# Fitting a minibinder to the helical face of a DUF3158 family protein

The chemical problem at this site was a mixed surface. The target, a DUF3158 family protein from Gammaproteobacteria, presented helices with aliphatic and aromatic side chains lying among acidic and basic ones. Covering nonpolar groups generally pays, while taking water away from a charge is costly unless it finds a partner.

Target sequence: MLIEFDKHIADWLPFTTRQGVWRRIAALEAENLQLVRLMNECATAFRQVLSEPRELYLNVQQVRSLTVYIRWRRQGVRGKQAYCLLSSPEGQAFLMRQSTDVQQCYQRFNDWALALNLAHSLRLNEIRRLKKYLKDLSDSHDRAT

Starting minibinder, 63 residues: MTESQKLKMRMAKAALRMAQPHLAALEASGNTSEASERRKRNARESIAESREILEQLDREDRA

Co-folded model of the target and the binder:
Amino acid sequence: MLIEFDKHIADWLPFTTRQGVWRRIAALEAENLQLVRLMNECATAFRQVLSEPRELYLNVQQVRSLTVYIRWRRQGVRGKQAYCLLSSPEGQAFLMRQSTDVQQCYQRFNDWALALNLAHSLRLNEIRRLKKYLKDLSDSHDRAT
Amino acid sequence: MTESQKLKMRMAKAALRMAQPHLAALEASGNTSEASERRKRNARESIAESREILEQLDREDRA
Repeated sequence: MLIEFDKHIADWLPFTTRQGVWRRIAALEAENLQLVRLMNECATAFRQVLSEPRELYLNVQQVRSLTVYIRWRRQGVRGKQAYCLLSSPEGQAFLMRQSTDVQQCYQRFNDWALALNLAHSLRLNEIRRLKKYLKDLSDSHDRAT
Repeated sequence: MTESQKLKMRMAKAALRMAQPHLAALEASGNTSEASERRKRNARESIAESREILEQLDREDRA
């Protein structure tokens, strides 16, 4: 089914056909696979930079089939209580116990982790919105027939 | 090398570890979009920056 609008409405969208929407979704999904690979490389790189066991380390967590995060995890703690924001009082107290050089390493990795999470979540949100749009469009036409 | 310099070296190597496979995947995709070209350029710049850091550390170690 082709998306048909007046030109003045269509100009607000980066696509003009249903196939264009699916192509956009596929591209976003492919980019998110690359971002998950980068999350895994980031977590591995952290362990190589700070090779000793650390109280906080980066972990890649798949929460649902498509939802992936890279987060700081406390060593030896289980469940959702294991995860810690570096910006939280607990995270900041931990950083203040580290040498300046180690603090800078944590900050650098945190900057990477925050950017990777944002890039992934923005794409995931767009995918979900585009799929809902296609479903609503399809449902409205199917009910008319 | 001091402990600080060793850590800086490992951080630069970490940046390379992330950027080099990313650039390789972008180049292998064949994608020529503006977004893809920008990402390739940014990855190349990150690689160059990290290599410059490693070269500077090597010069300091020999001094």

All structures and binding effects described here were computed, and none was measured. Each mutant was built on and compared with the working design, meaning the best one so far.

## Mutant 1: M11R and R39Y

Predicted binding with M11R and R39Y worsened sharply. On the binder's first helix, M11 had nestled against target V49, C105, R108, F109 and W112. On its second, R39 had formed a salt bridge with target E31, close to the like charge of target R123. The mutant could not be placed reliably. Putting a charge into a largely nonpolar patch was a plausible cause, but so was removing the bridge.

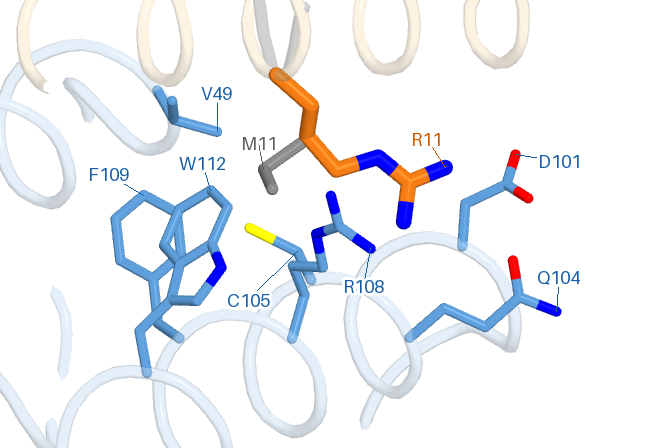
M11R, with the old side chain in gray, the new one in orange, and target residues including V49, C105, R108, F109 and W112 in blue. These views use one predicted model apiece and draw its polar contacts as dashes; the text follows the consensus of the predictions, so the two can differ.

## Mutant 2: A15I

For A15I, the computed verdict was neutral. Isoleucine rested on target W112, as alanine had. Nearby, binder R17 gained a hydrogen bond to target Q48 but lost its salt bridge with E41 and its contact with A45. The working design kept alanine.

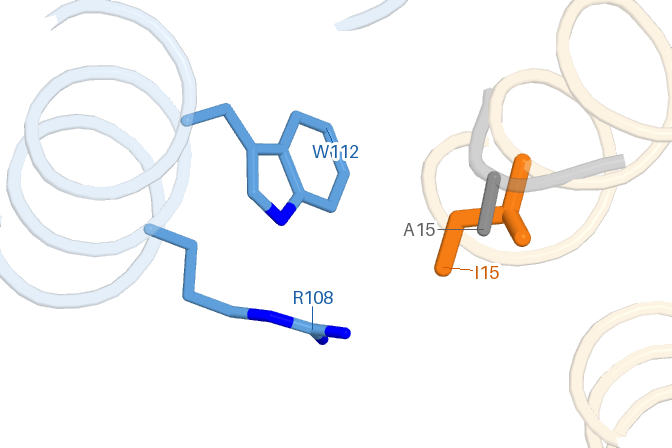
A15I beside target R108 and W112.

## Mutant 3: A15V

Carrying A15V, the modelled complex appeared about as stable as the working design's. Valine also leaned on target W112, and binder R17 swapped packing against target Q48 for a hydrogen bond. Extra bulk seemed tolerated here, but the edit was not kept.

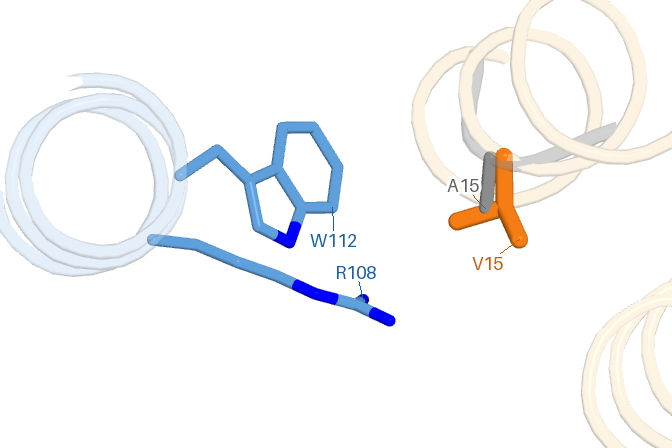
A15V with target R108 and W112.

## Mutant 4: A14L

With A14L on the binder, predicted affinity fell far below the working design's. This first-helix alanine had only grazed target A45, V49 and F109, and with leucine no dependable binding arrangement emerged. The gap was probably too narrow for the larger side chain.

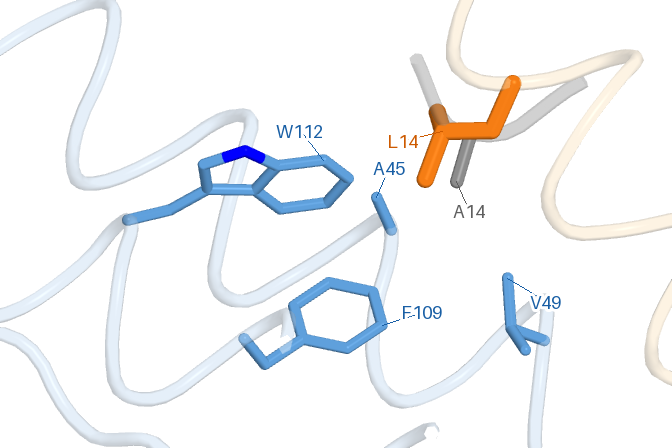
A14L among target A45, V49, F109 and W112.

## Mutant 5: P21V

By the model's reckoning, P21V made a stronger binder than the working design. Proline had made no lasting target contact, whereas valine lay against target R37 and E41. Binder A25 also reached target Q34, although R17 stopped packing against target A45 and Q48. Valine may also have steadied the first helix by restoring the backbone NH that proline lacks. The edit was carried forward.

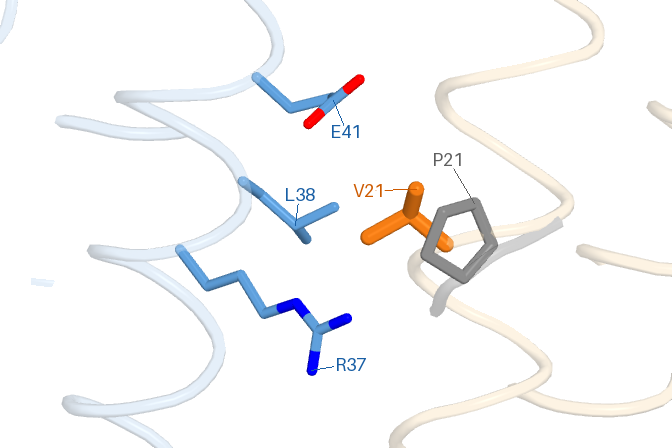
P21V facing target R37, L38 and E41.

## Mutant 6: M11E

Binding with M11E was predicted to worsen. Of methionine's broad target patch, glutamate retained only C105. Binder L7 lost target V102, while M18 picked up target W112. A shorter, charged side chain presumably covered this nonpolar surface poorly.

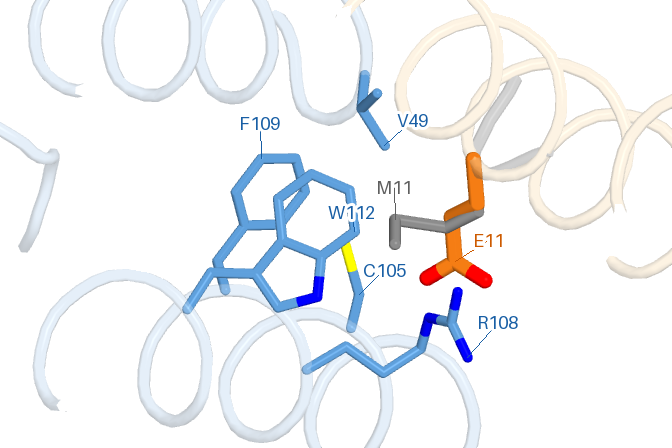
M11E amid target V49, C105, R108, F109 and W112.

## Mutant 7: L7M

The modelled verdict on L7M was neutral. Early in the first helix, leucine had touched target V49, D101, V102 and C105. Methionine instead found the target's loop residue L50, and binder M18 gained target W112. These nonpolar contacts may have made up for the lost ones. Leucine stayed.

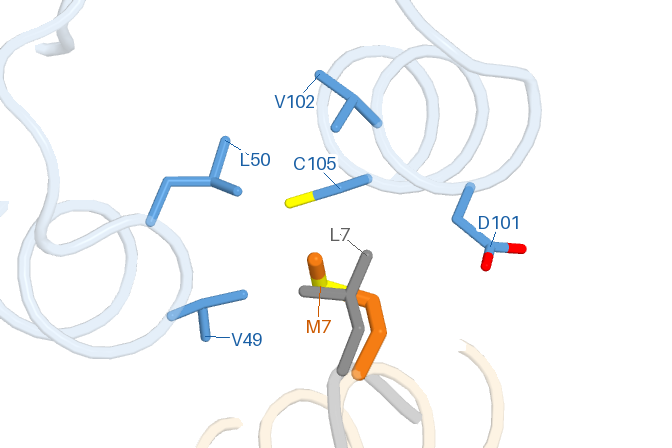
L7M near target V49, L50, D101, V102 and C105.

## Mutant 8: R10L

With R10L, the computed complex looked about as stable as the working design's. Arginine had both packed against target V49 and hydrogen-bonded to its backbone. Leucine kept only the packing, suggesting that the bond was replaceable. Binder A14 gained target W112 while L7 lost target V102, and the edit was not adopted.

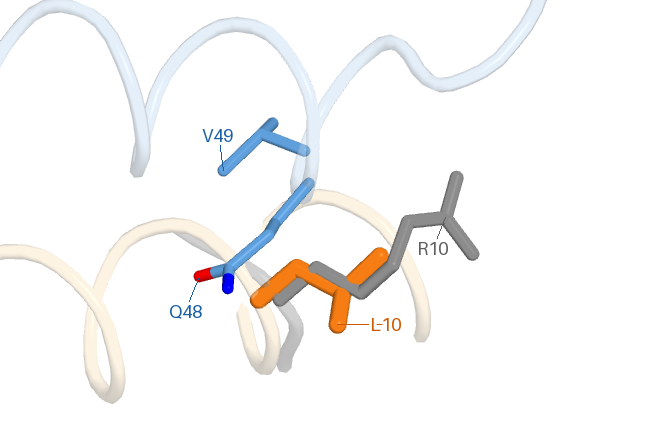
R10L beside target Q48 and V49.

## Mutant 9: R10H

R10H on the binder lowered predicted affinity relative to the working design. Like leucine, histidine touched target V49 without the backbone hydrogen bond, so that loss alone did not explain the result.

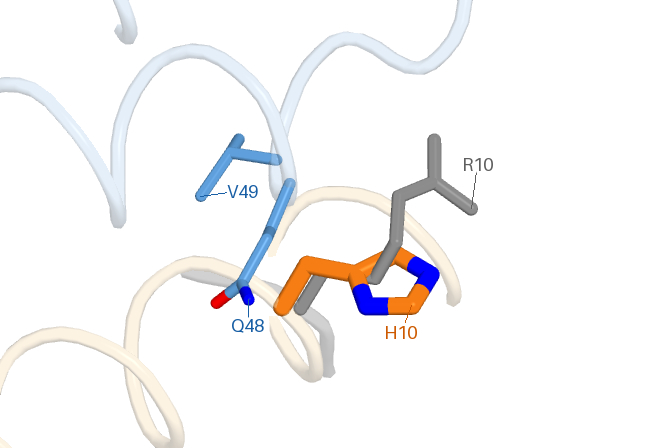
R10H with target Q48 and V49.

## Mutant 10: L7A

The model rated L7A a far weaker binder than the working design. No trustworthy placement was found. Alanine's methyl group was probably too small to cover the surface that leucine had occupied across target V49, D101, V102 and C105.

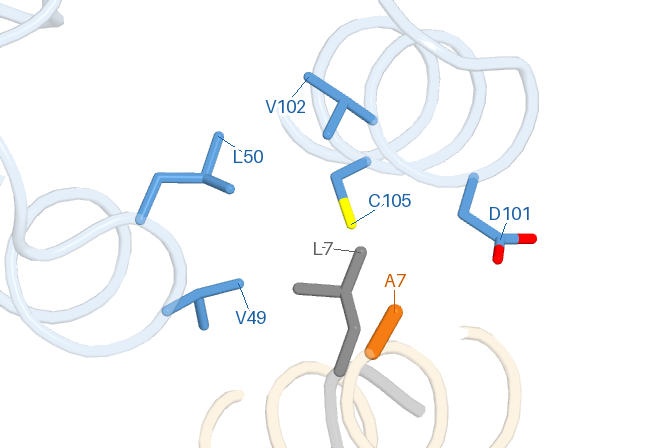
L7A laid onto the earlier design's pose, near target V49, L50, D101, V102 and C105.

## Mutant 11: L7N

Computed binding with L7N worsened greatly. Asparagine merely brushed target V49, D101 and C105. The hydrogen bonds from binder S4 to target D101 and from binder R10 to target V49 disappeared, and M18 traded target E41 for W112. Since asparagine is close to leucine in size, position 7 seemed to need nonpolar character as well as bulk.

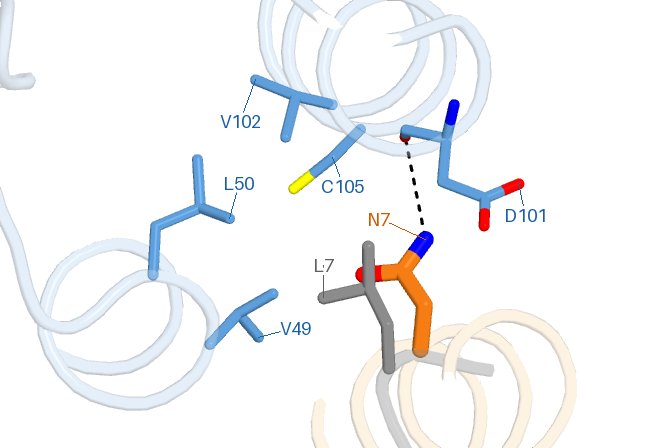
L7N among target V49, L50, D101, V102 and C105.

## Mutant 12: R17K and H22R

For R17K with H22R, the predicted verdict was neutral. Lysine scarcely reached target E41, where arginine had made a salt bridge, while R22 lay on target L38 as histidine had. Either the bridge mattered little or the edits offset each other. Neither was kept.

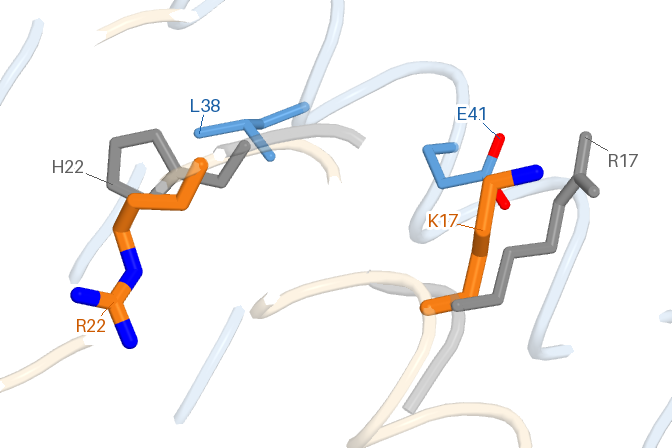
R17K and H22R beside target L38 and E41.

## Mutant 13: M18W and R39M

Carrying M18W and R39M, the modelled complex appeared much less stable than the working design's. M18 had sat against target E41 and C42, whereas tryptophan met target L38, C42 and L116. M39 gave up the salt bridge to target E31 and found no regular partner, and binder V21 lost target R37. The bulky ring, the missing bridge or both could have been responsible.

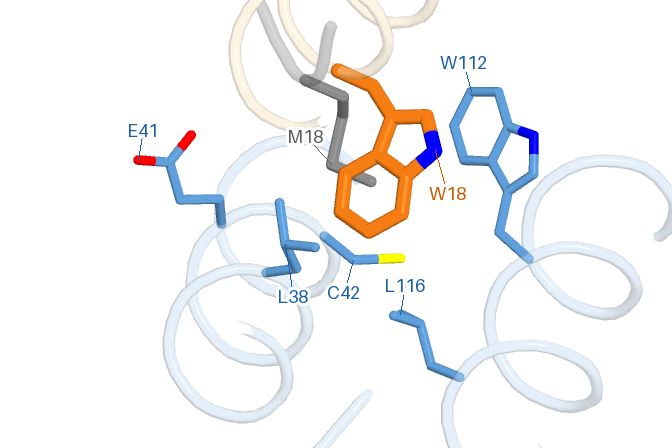
M18W among target L38, E41, C42, W112 and L116.

## Mutant 14: T2S and A15I

With T2S and A15I on the binder, predicted affinity rose above the working design's. Position 2, in a loop, had no persistent target contact before or after. I15 still rested on target W112, but binder A14 now met target A45, and M18 met target A45 and W112. Binder V21 and A25 lost target R37 and Q34, respectively.

The helix may have settled differently. A15I alone had been neutral before P21V was present, so neither edit could take sole credit. Both were carried forward.

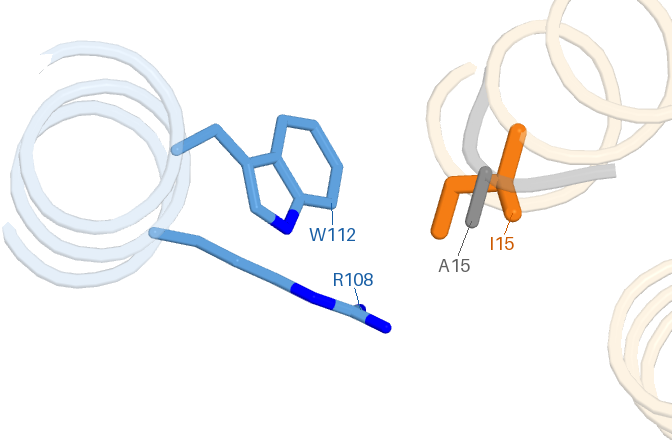
A15I next to target R108 and W112.

## Mutant 15: M11E

Predicted binding with M11E worsened on this updated design too. Glutamate touched target V49 and formed a salt bridge with R108, but lost C105 and F109, and binder L7 also lost target C105. The charge pair apparently did not repay the lost nonpolar packing.

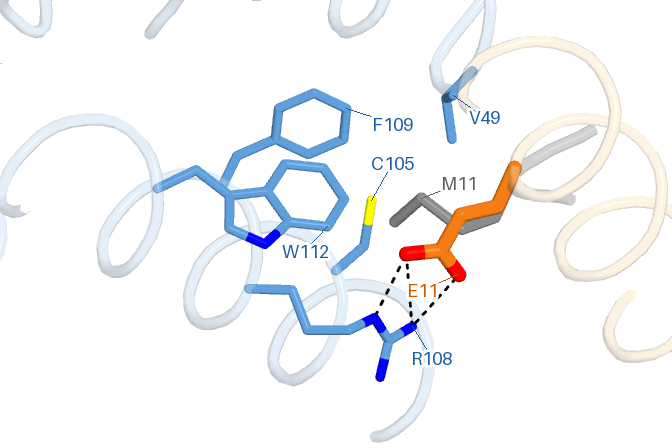
M11E with target V49, C105, R108, F109 and W112.

## Mutant 16: S4Y and R10T

For S4Y with R10T, the computed verdict was strongly unfavorable. S4 had hydrogen-bonded to target D101, and R10 to the backbone of target V49, but the mutant had no reliable bound position. Tyrosine may have crowded the start of the helix, or β-branched threonine may have weakened it. The effects could not be separated.

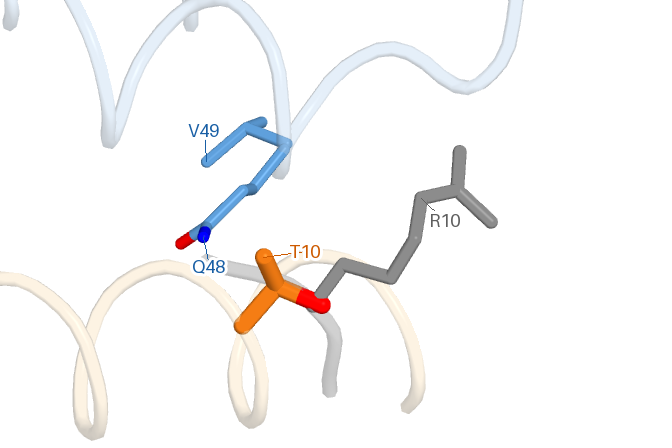
R10T near target Q48 and V49.

## Mutant 17: R10E and M11W

With R10E and M11W, the predicted complex looked less stable than the working design's. E10 lost the backbone hydrogen bond and only skimmed target Q48 and V49. W11 kept methionine's partners and added target W112. Wider contact did not ensure a better fit, although either edit could have caused the decline.

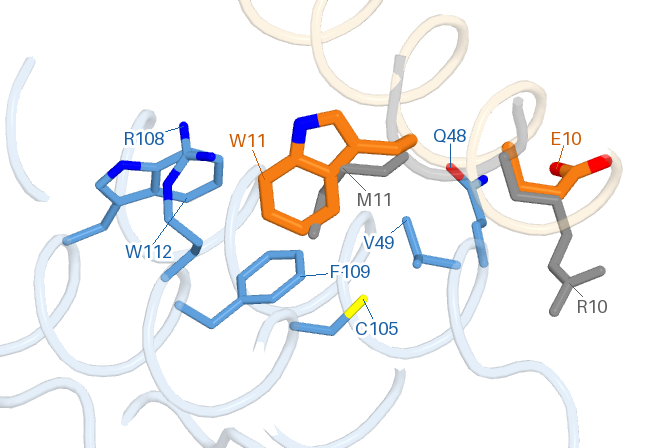
M11W and R10E with target Q48, V49, C105, R108, F109 and W112.

## Mutant 18: A25D

A25D on the binder increased predicted affinity relative to the working design. Alanine, late in the first helix, had hardly reached target Q34 and R37. Aspartate packed against R37 and formed a salt bridge with it, probably helping because it added a complementary charge without sacrificing existing contacts. The edit was carried forward.

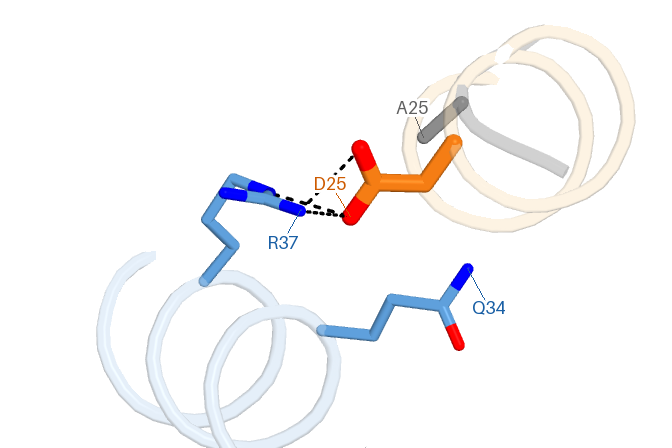
A25D beside target Q34 and R37.

## Mutant 19: L7S

By the model's reckoning, L7S was a much weaker binder than the working design. Serine hydrogen-bonded to target Q104 in place of leucine's packing against D101, V102 and C105. Binder S4 lost its bond to target D101, R10 gained target L50 and a salt bridge with D101, and A14 shifted from target A45 to F109. The new polar contacts apparently could not replace leucine's nonpolar bulk.

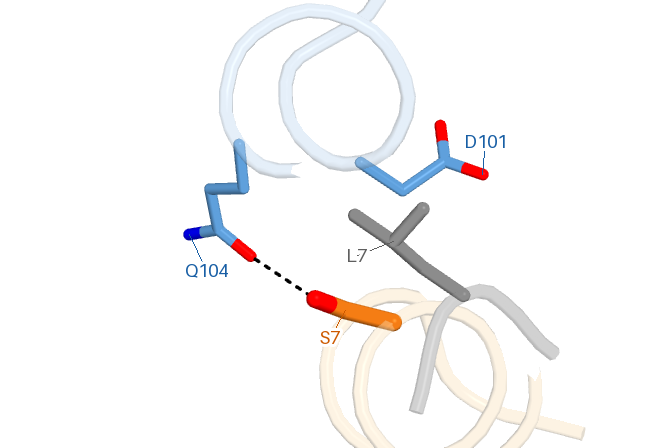
L7S near target D101 and Q104, with the old binder laid onto the new pose.

## What this target wanted

The best design carried T2S, A15I, P21V and A25D. It was predicted to bind far better than the start, and its interface was modelled with confidence.

Final sequence: MSESQKLKMRMAKAILRMAQVHLADLEASGNTSEASERRKRNARESIAESREILEQLDREDRA

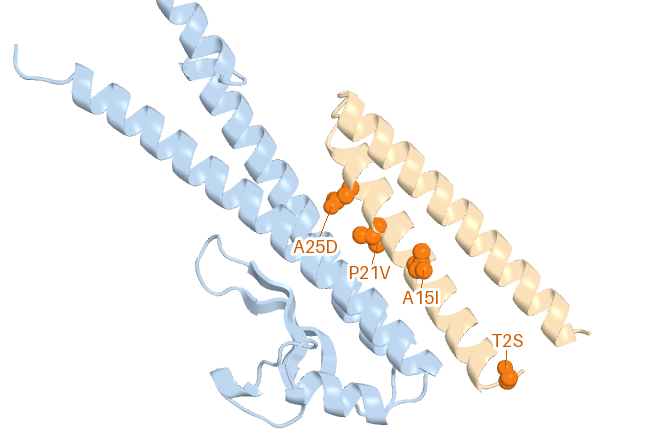
The whole final complex, with the target in pale blue, the binder in pale orange and side chains that differ from the start as orange spheres.

The predictions favored a nonpolar stripe along the binder's first helix. Position 7 needed a sizeable hydrophobic side chain, leucine or methionine, and position 11 did best with methionine against target V49, R108, F109 and W112. Position 14 favored alanine over leucine, while position 15 had room for valine or isoleucine. Binder M18 and V21 continued the stripe toward target E41.

Around it, the favored design paired binder D25 with target R37. It also kept binder S4 on target D101 and binder R39 on target E31, though neither was tested alone. Binder position 10 accepted arginine or leucine better than histidine.

The predictions argued against small or polar residues at binder position 7, charge at 11 and bulk at 14. A new salt bridge appeared to help when it added to the nonpolar packing, but not when it displaced it.